Q: The target is type-1 fimbrial protein subunit A from Burkholderiaceae: MYVTLTDATNPGNTSKTLSLSKDSTAGGVGLQILKDDEVLGYGPESAAIGNTNQWLGGSVAQGAAGMTIPLRARYVQTSPRITSGTANAIANFTMSYQ

The starting antibody Fv, numbered sequentially along each chain, is: VH: QVQLQESGPGLVAPSQSLSITCTVSGFSLTTNSINWVRQPPGKGLEWLGMIRSDGTENYNSALKSRLSISKDNSKSQVFLKMNSLHTDDTARYYCARNDDSYLAYWGQGTTVTVSS VL: DIVLTQSPASLSASVGETVTITCRASGNIYNDLAWYQQKQGKSPQLLVYYASRLADGVPSRFSGSGSGTQYSLKINSLQPDDFGSYYCQHVYNYPYTFGGGTKLEIK

A: All structures and binding outcomes here are computed, not measured.

Q: The first trial makes heavy D99S, light N31L and light Y50F. D99 and N31 only graze target D37 and Q77 respectively, while Y50 rests on V76. What does this do to predicted affinity?

A: Raises it, making this the reference. Light L31 packs against target T78 and F50 keeps V76, though light Y94 and Y96 lose hydrogen bonds to E38. Added nonpolar contact may help, but no change is tested alone.

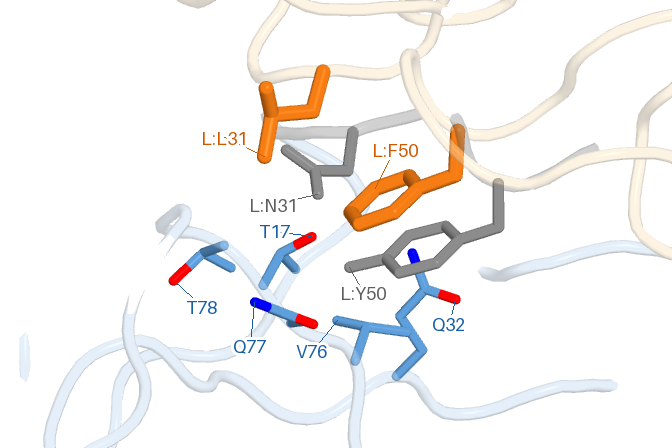
Light Y50F and N31L near target V76, Q77 and T78, with old side chains gray, new ones orange and target residues blue. Throughout, dashed lines are the polar contacts of just the one model drawn; the text follows the consensus of the predictions, so the two can differ.

Q: How do light Y30H, L31N and F50Y look for binding? The old residues lie against target S15, T78 and V76 respectively.

A: Unremarkable: predicted binding is about the same, so the reference stays. All three hydrogen-bond to the target, H30 to T17 and the others to Q77. Heavy D100 loses its salt bridge to target R74, which may offset those gains.

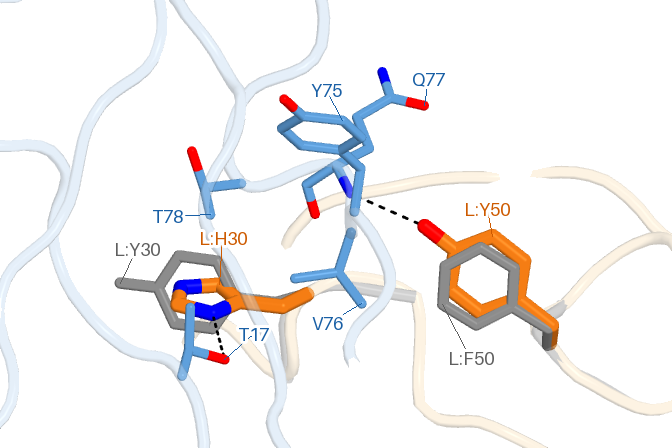
Light F50Y and Y30H near target T17, V76 and T78, with the old binder overlaid on the new pose.

Q: Heavy N32 brushes target D37, and light L31 contacts T78. Is binding preserved, improved or reduced following heavy N32R and light L31G?

A: Greatly reduced, by prediction, and no reliable pose emerges. Arginine may be too bulky despite the nearby acid, and glycine has no side chain to pack, but both explanations are guesses.

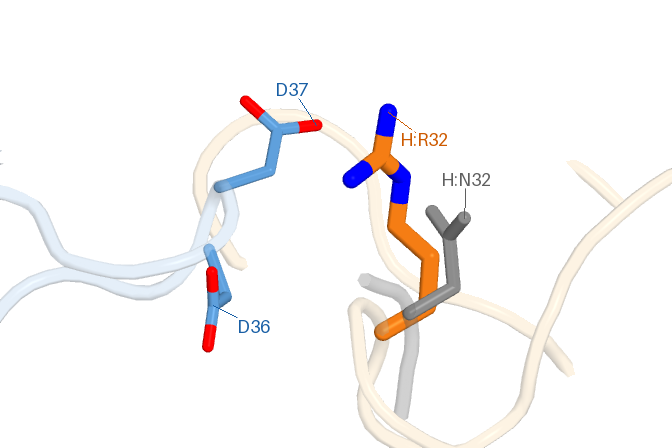
Heavy N32R beside target D36 and D37.

Q: Do heavy N32D, light F50I and light Y92K damage the interface? N32 skims target D37, F50 covers V76, and Y92 lies on T14 and S15, hydrogen-bonding to T14.

A: Yes, binding likely suffers badly. The binder cannot be placed with confidence, so the cause is uncertain. An aspartate near target D37 could be repelled, and two aromatic rings are gone.

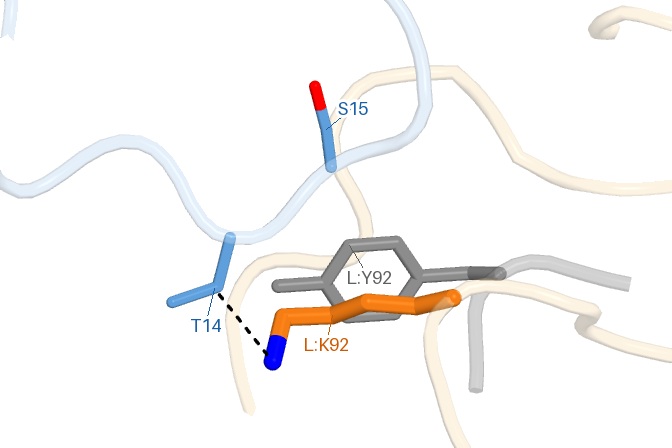
Light Y92K beside target T14 and S15.

Q: Characterise the outcome of heavy T31V with light D32E. T31 has slight contact with target D36 and D37, and D32 leans on K16.

A: Much improved binding is predicted, and this becomes the reference. Light E32 hydrogen-bonds to the target K16 backbone, plausibly thanks to its extra methylene. Heavy V31 remains peripheral, but neighbouring N32 gains a hydrogen bond to target D37, so either change could contribute.

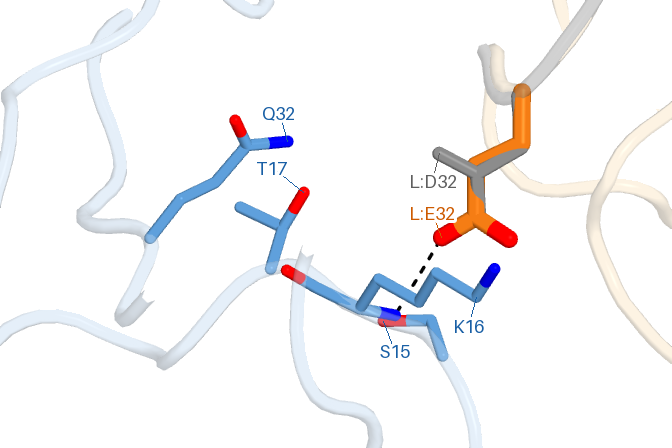
Light D32E near target S15, K16 and T17.

Q: Classify the effect on binding of heavy V31T, light F50Y and light V91A. V31 grazes target D36 and D37, F50 sits on V76, and V91 hydrogen-bonds through its backbone to K16.

A: Sharply decreased, in the prediction. The pose shifts, light Y50 and A91 hardly reach the target, and heavy N32 and S33 lose their hydrogen bonds to D37. New bonds to target E38 apparently do not compensate.

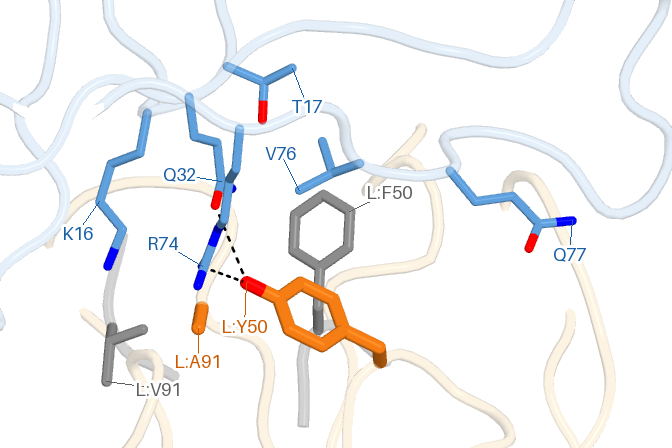
Light F50Y and V91A near target K16, Q32 and V76.

Q: Heavy S33 hydrogen-bonds to target D37, light Y30 and Y92 flank S15, and Y92 also bonds to T14. Tell me what heavy S33T, light Y30H and light Y92A do to affinity.

A: They lower predicted affinity. Heavy T33 adds a bond to target E38 and light H30 keeps S15, but A92 gives up T14 and S15, and light E32 loses its bond to K16. Removing the ring at light 92 is a plausible cause.

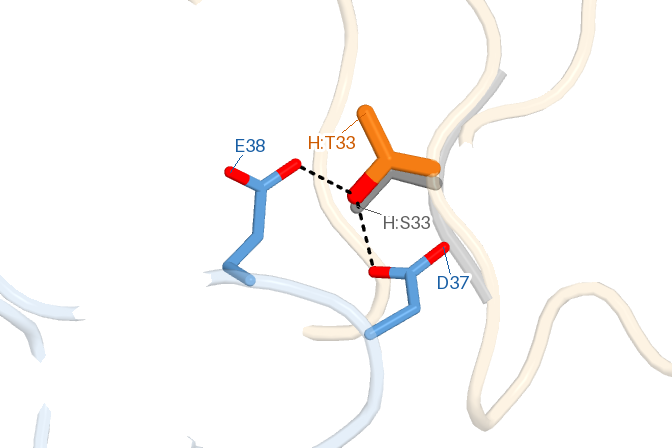
Heavy S33T beside target D37 and E38.

Q: How do light L31S, F50V and Y96N look? L31 and F50 pack against target T78 and V76, and Y96 hydrogen-bonds to K16.

A: Very poor; modelled binding deteriorates steeply. S31 bonds to the target Q77 backbone, but V50 leaves V76, and both N96 and light E32 let go of K16. The smaller side chains probably cannot span these gaps.

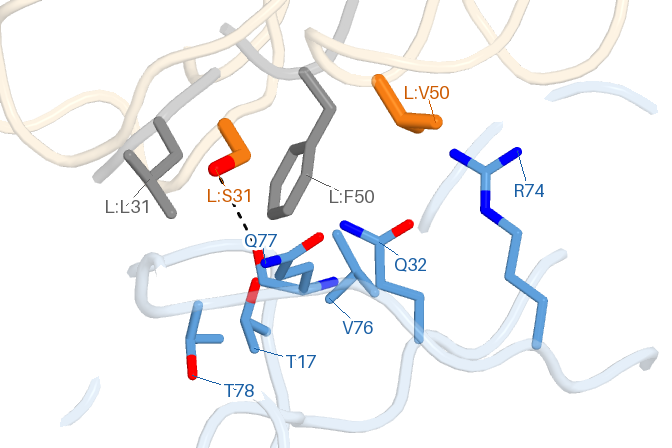
Light F50V and L31S near target R74, V76, Q77 and T78.

Q: Is binding preserved, improved or reduced following heavy V31Q, D54L and S101Y? V31 skims target D36 and D37, D54 touches L56, and S101 hydrogen-bonds to D37, E38 and V39.

A: Reduced, according to the prediction. In a shifted pose, Q31 has no lasting contact, L54 meets target K35, E38 and W55, and Y101 reaches K16 but keeps only the V39 bond. Heavy N32 and S33 also lose their bonds to target D37, suggesting that tyrosine crowds this loop.

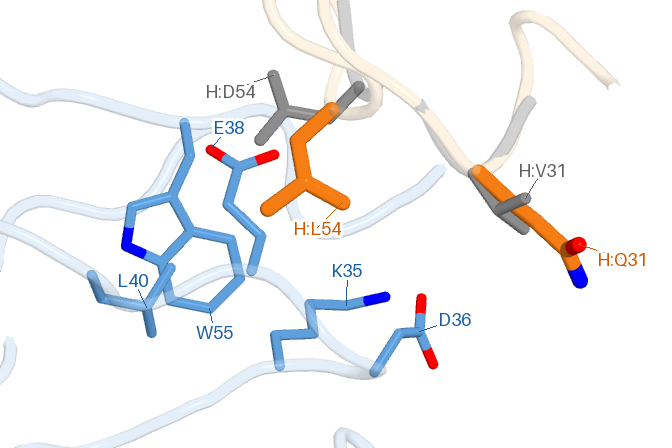
Heavy D54L and V31Q near target K35, D36, E38 and W55, with the old binder overlaid on the new pose.

Q: Do heavy V31R, heavy D100Q and light E32Y harm the interface? V31 brushes target D36 and D37, D100 forms salt bridges with R72 and R74, and E32 bonds to the K16 backbone.

A: Yes, binding is expected to suffer greatly. Heavy R31 stays marginal, and light Y32 adds bonds to target T17 and Q32. Heavy Q100 hydrogen-bonds to R74, but being neutral it forfeits both salt bridges, which may outweigh the additions.

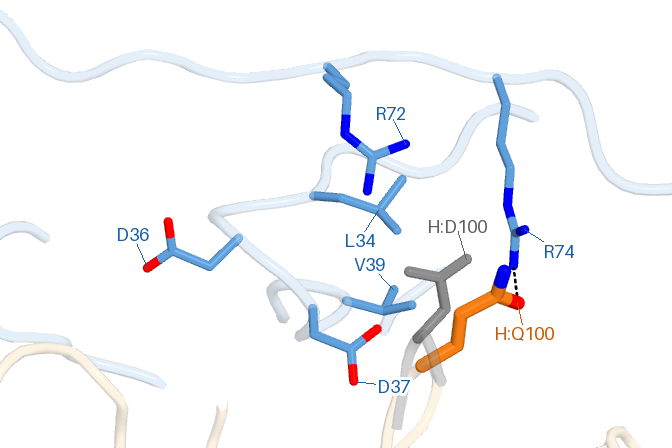
Heavy D100Q near target L34, R72 and R74.

Q: Characterise heavy S99N with light L31N and Y96D. S99 grazes target D37, L31 rests on T78, and Y96 bonds to K16.

A: Severely impaired binding is predicted. Light N31 keeps target T78 and D96 forms a salt bridge with K16, but the pose moves, heavy N99 has no stable contact, and heavy S33 loses D37. The new charge pair seemingly cannot repay that rearrangement.

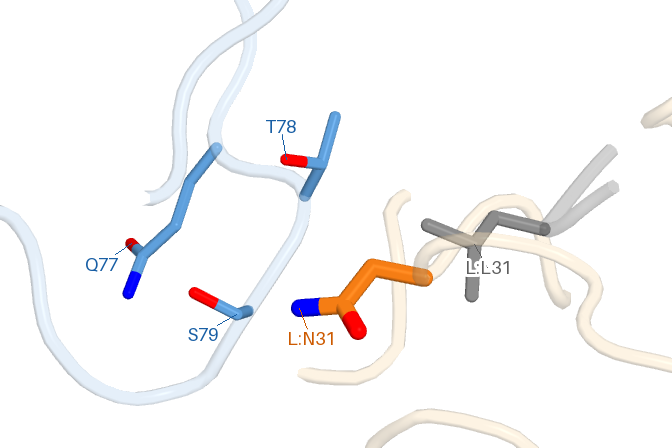
Light L31N near target Q77, T78 and S79.

Q: Classify the effect of heavy S33T, R52K and L103P. S33 bonds to target D37, R52 lies against E38, and L103 makes no consistent contact.

A: Predicted binding is increased, giving a new reference. T33 keeps target D37 and both bonds to and packs against E38, while K52 largely withdraws and P103 stays off the target. Threonine's methyl may tighten the fit, but S33T also appeared in a losing combination, so its share is uncertain.

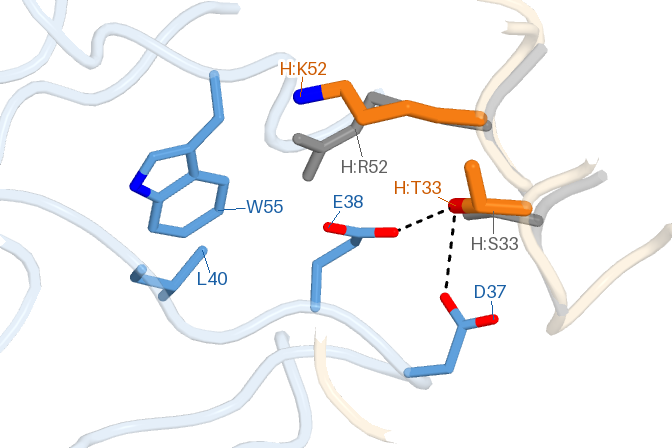
Heavy S33T and R52K near target D37, E38 and W55.

Q: What do heavy S101N, light E32D and light Y92D do to affinity? S101 bonds to target D37, E38 and V39, E32 to the K16 backbone, and Y92 to T14.

A: They lower it greatly, as modelled. Heavy N101 retains only its bond to target V39. Light D32 loses its K16 bond, and D92 trades T14 and S15 for a backbone-mediated bond to K16. Weakening both contact regions probably explains the drop.

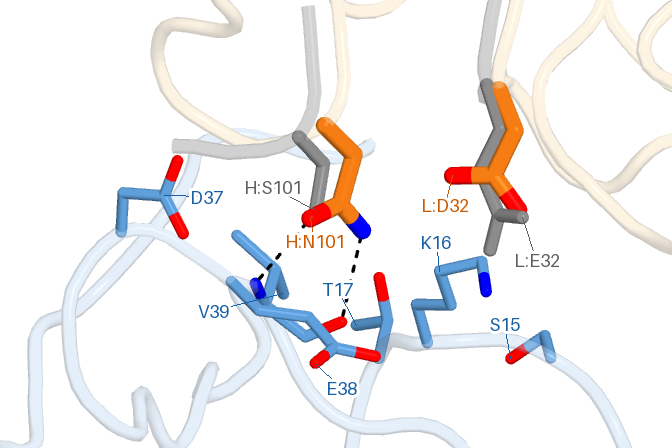
Heavy S101N and light E32D near target K16, D37, E38 and V39.

Q: How do heavy T33S, light E32D and light F50Y look? T33 engages target D37 and E38, E32 holds the K16 backbone, and F50 covers V76.

A: Poor, with a large predicted loss. Heavy S33 keeps its bonds but stops packing on target E38, and light Y50 adds a bond to T17. Light D32 again misses the K16 backbone bond, consistent with aspartate being too short.

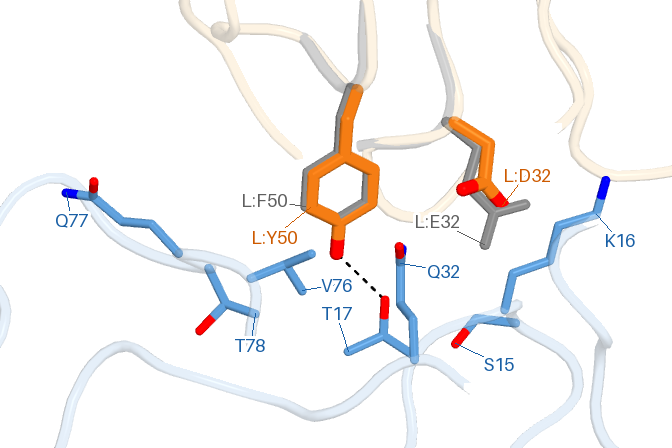
Light F50Y and E32D near target K16, T17 and V76.

Q: Is binding preserved, improved or reduced following heavy V31F, heavy D100Y and light F50L? V31 now packs against target D36, D100 pairs with R72 and R74, and F50 contacts V76.

A: Reduced, in the model. Heavy F31 only grazes the target, while light L50 keeps V76. Heavy Y100 still packs against target L34 and R74 without either salt bridge, again suggesting that charge matters here.

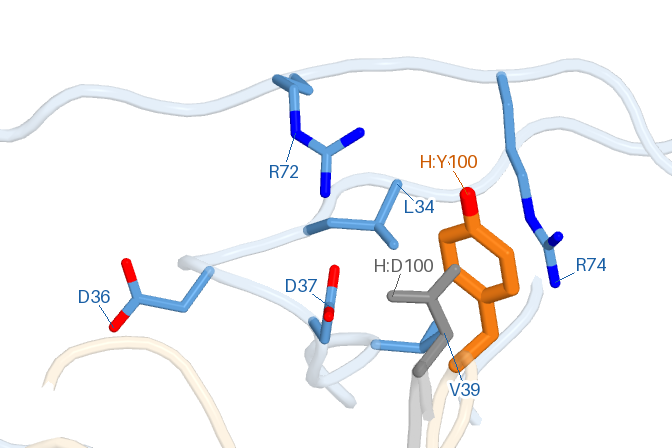
Heavy D100Y near target L34, R72 and R74.

Q: Which design is best overall?

A: The reference from the twelfth trial, predicted to bind far better than the start. It carries heavy T31V, S33T, R52K, D99S and L103P, and light N31L, D32E and Y50F.

Its sequence is: VH: QVQLQESGPGLVAPSQSLSITCTVSGFSLTVNTINWVRQPPGKGLEWLGMIKSDGTENYNSALKSRLSISKDNSKSQVFLKMNSLHTDDTARYYCARNSDSYPAYWGQGTTVTVSS VL: DIVLTQSPASLSASVGETVTITCRASGNIYLELAWYQQKQGKSPQLLVYFASRLADGVPSRFSGSGSGTQYSLKINSLQPDDFGSYYCQHVYNYPYTFGGGTKLEIK

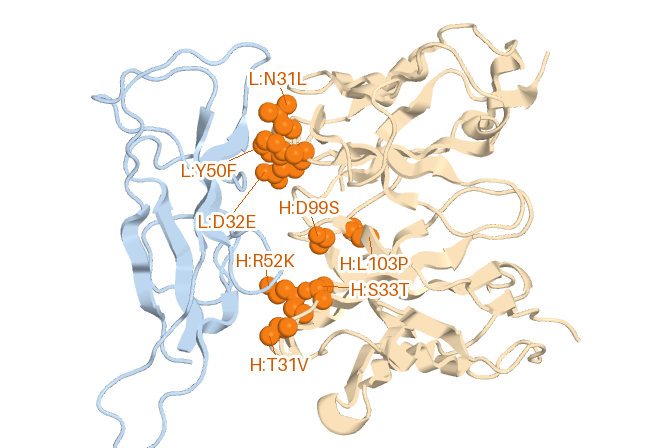
The final complex, with the target pale blue, the binder pale orange and side chains that differ from the start as orange spheres.

Q: What does this target want from a binder?

A: The predictions favor compact polar residues at heavy 32, 33 and 101, here asparagine, threonine and serine, hydrogen-bonding to the target loop from D37 to V39. They also favor aspartate at heavy 100, facing target R72 and R74.

On the light chain, they favor glutamate at 32 to reach the target K16 backbone, with V91 and Y96 also holding K16, and tyrosine at 92 against T14 and S15. Nonpolar L31 and F50 suit target T78 and V76, though a more polar set fared similarly once.

Since changes came in groups, individual roles remain inferences. The predictions argue against neutralising heavy 100, charging heavy 32, enlarging heavy 101, shortening light 32, removing the rings at light 92 and 96, or gaining contacts at the expense of the hold on target D37.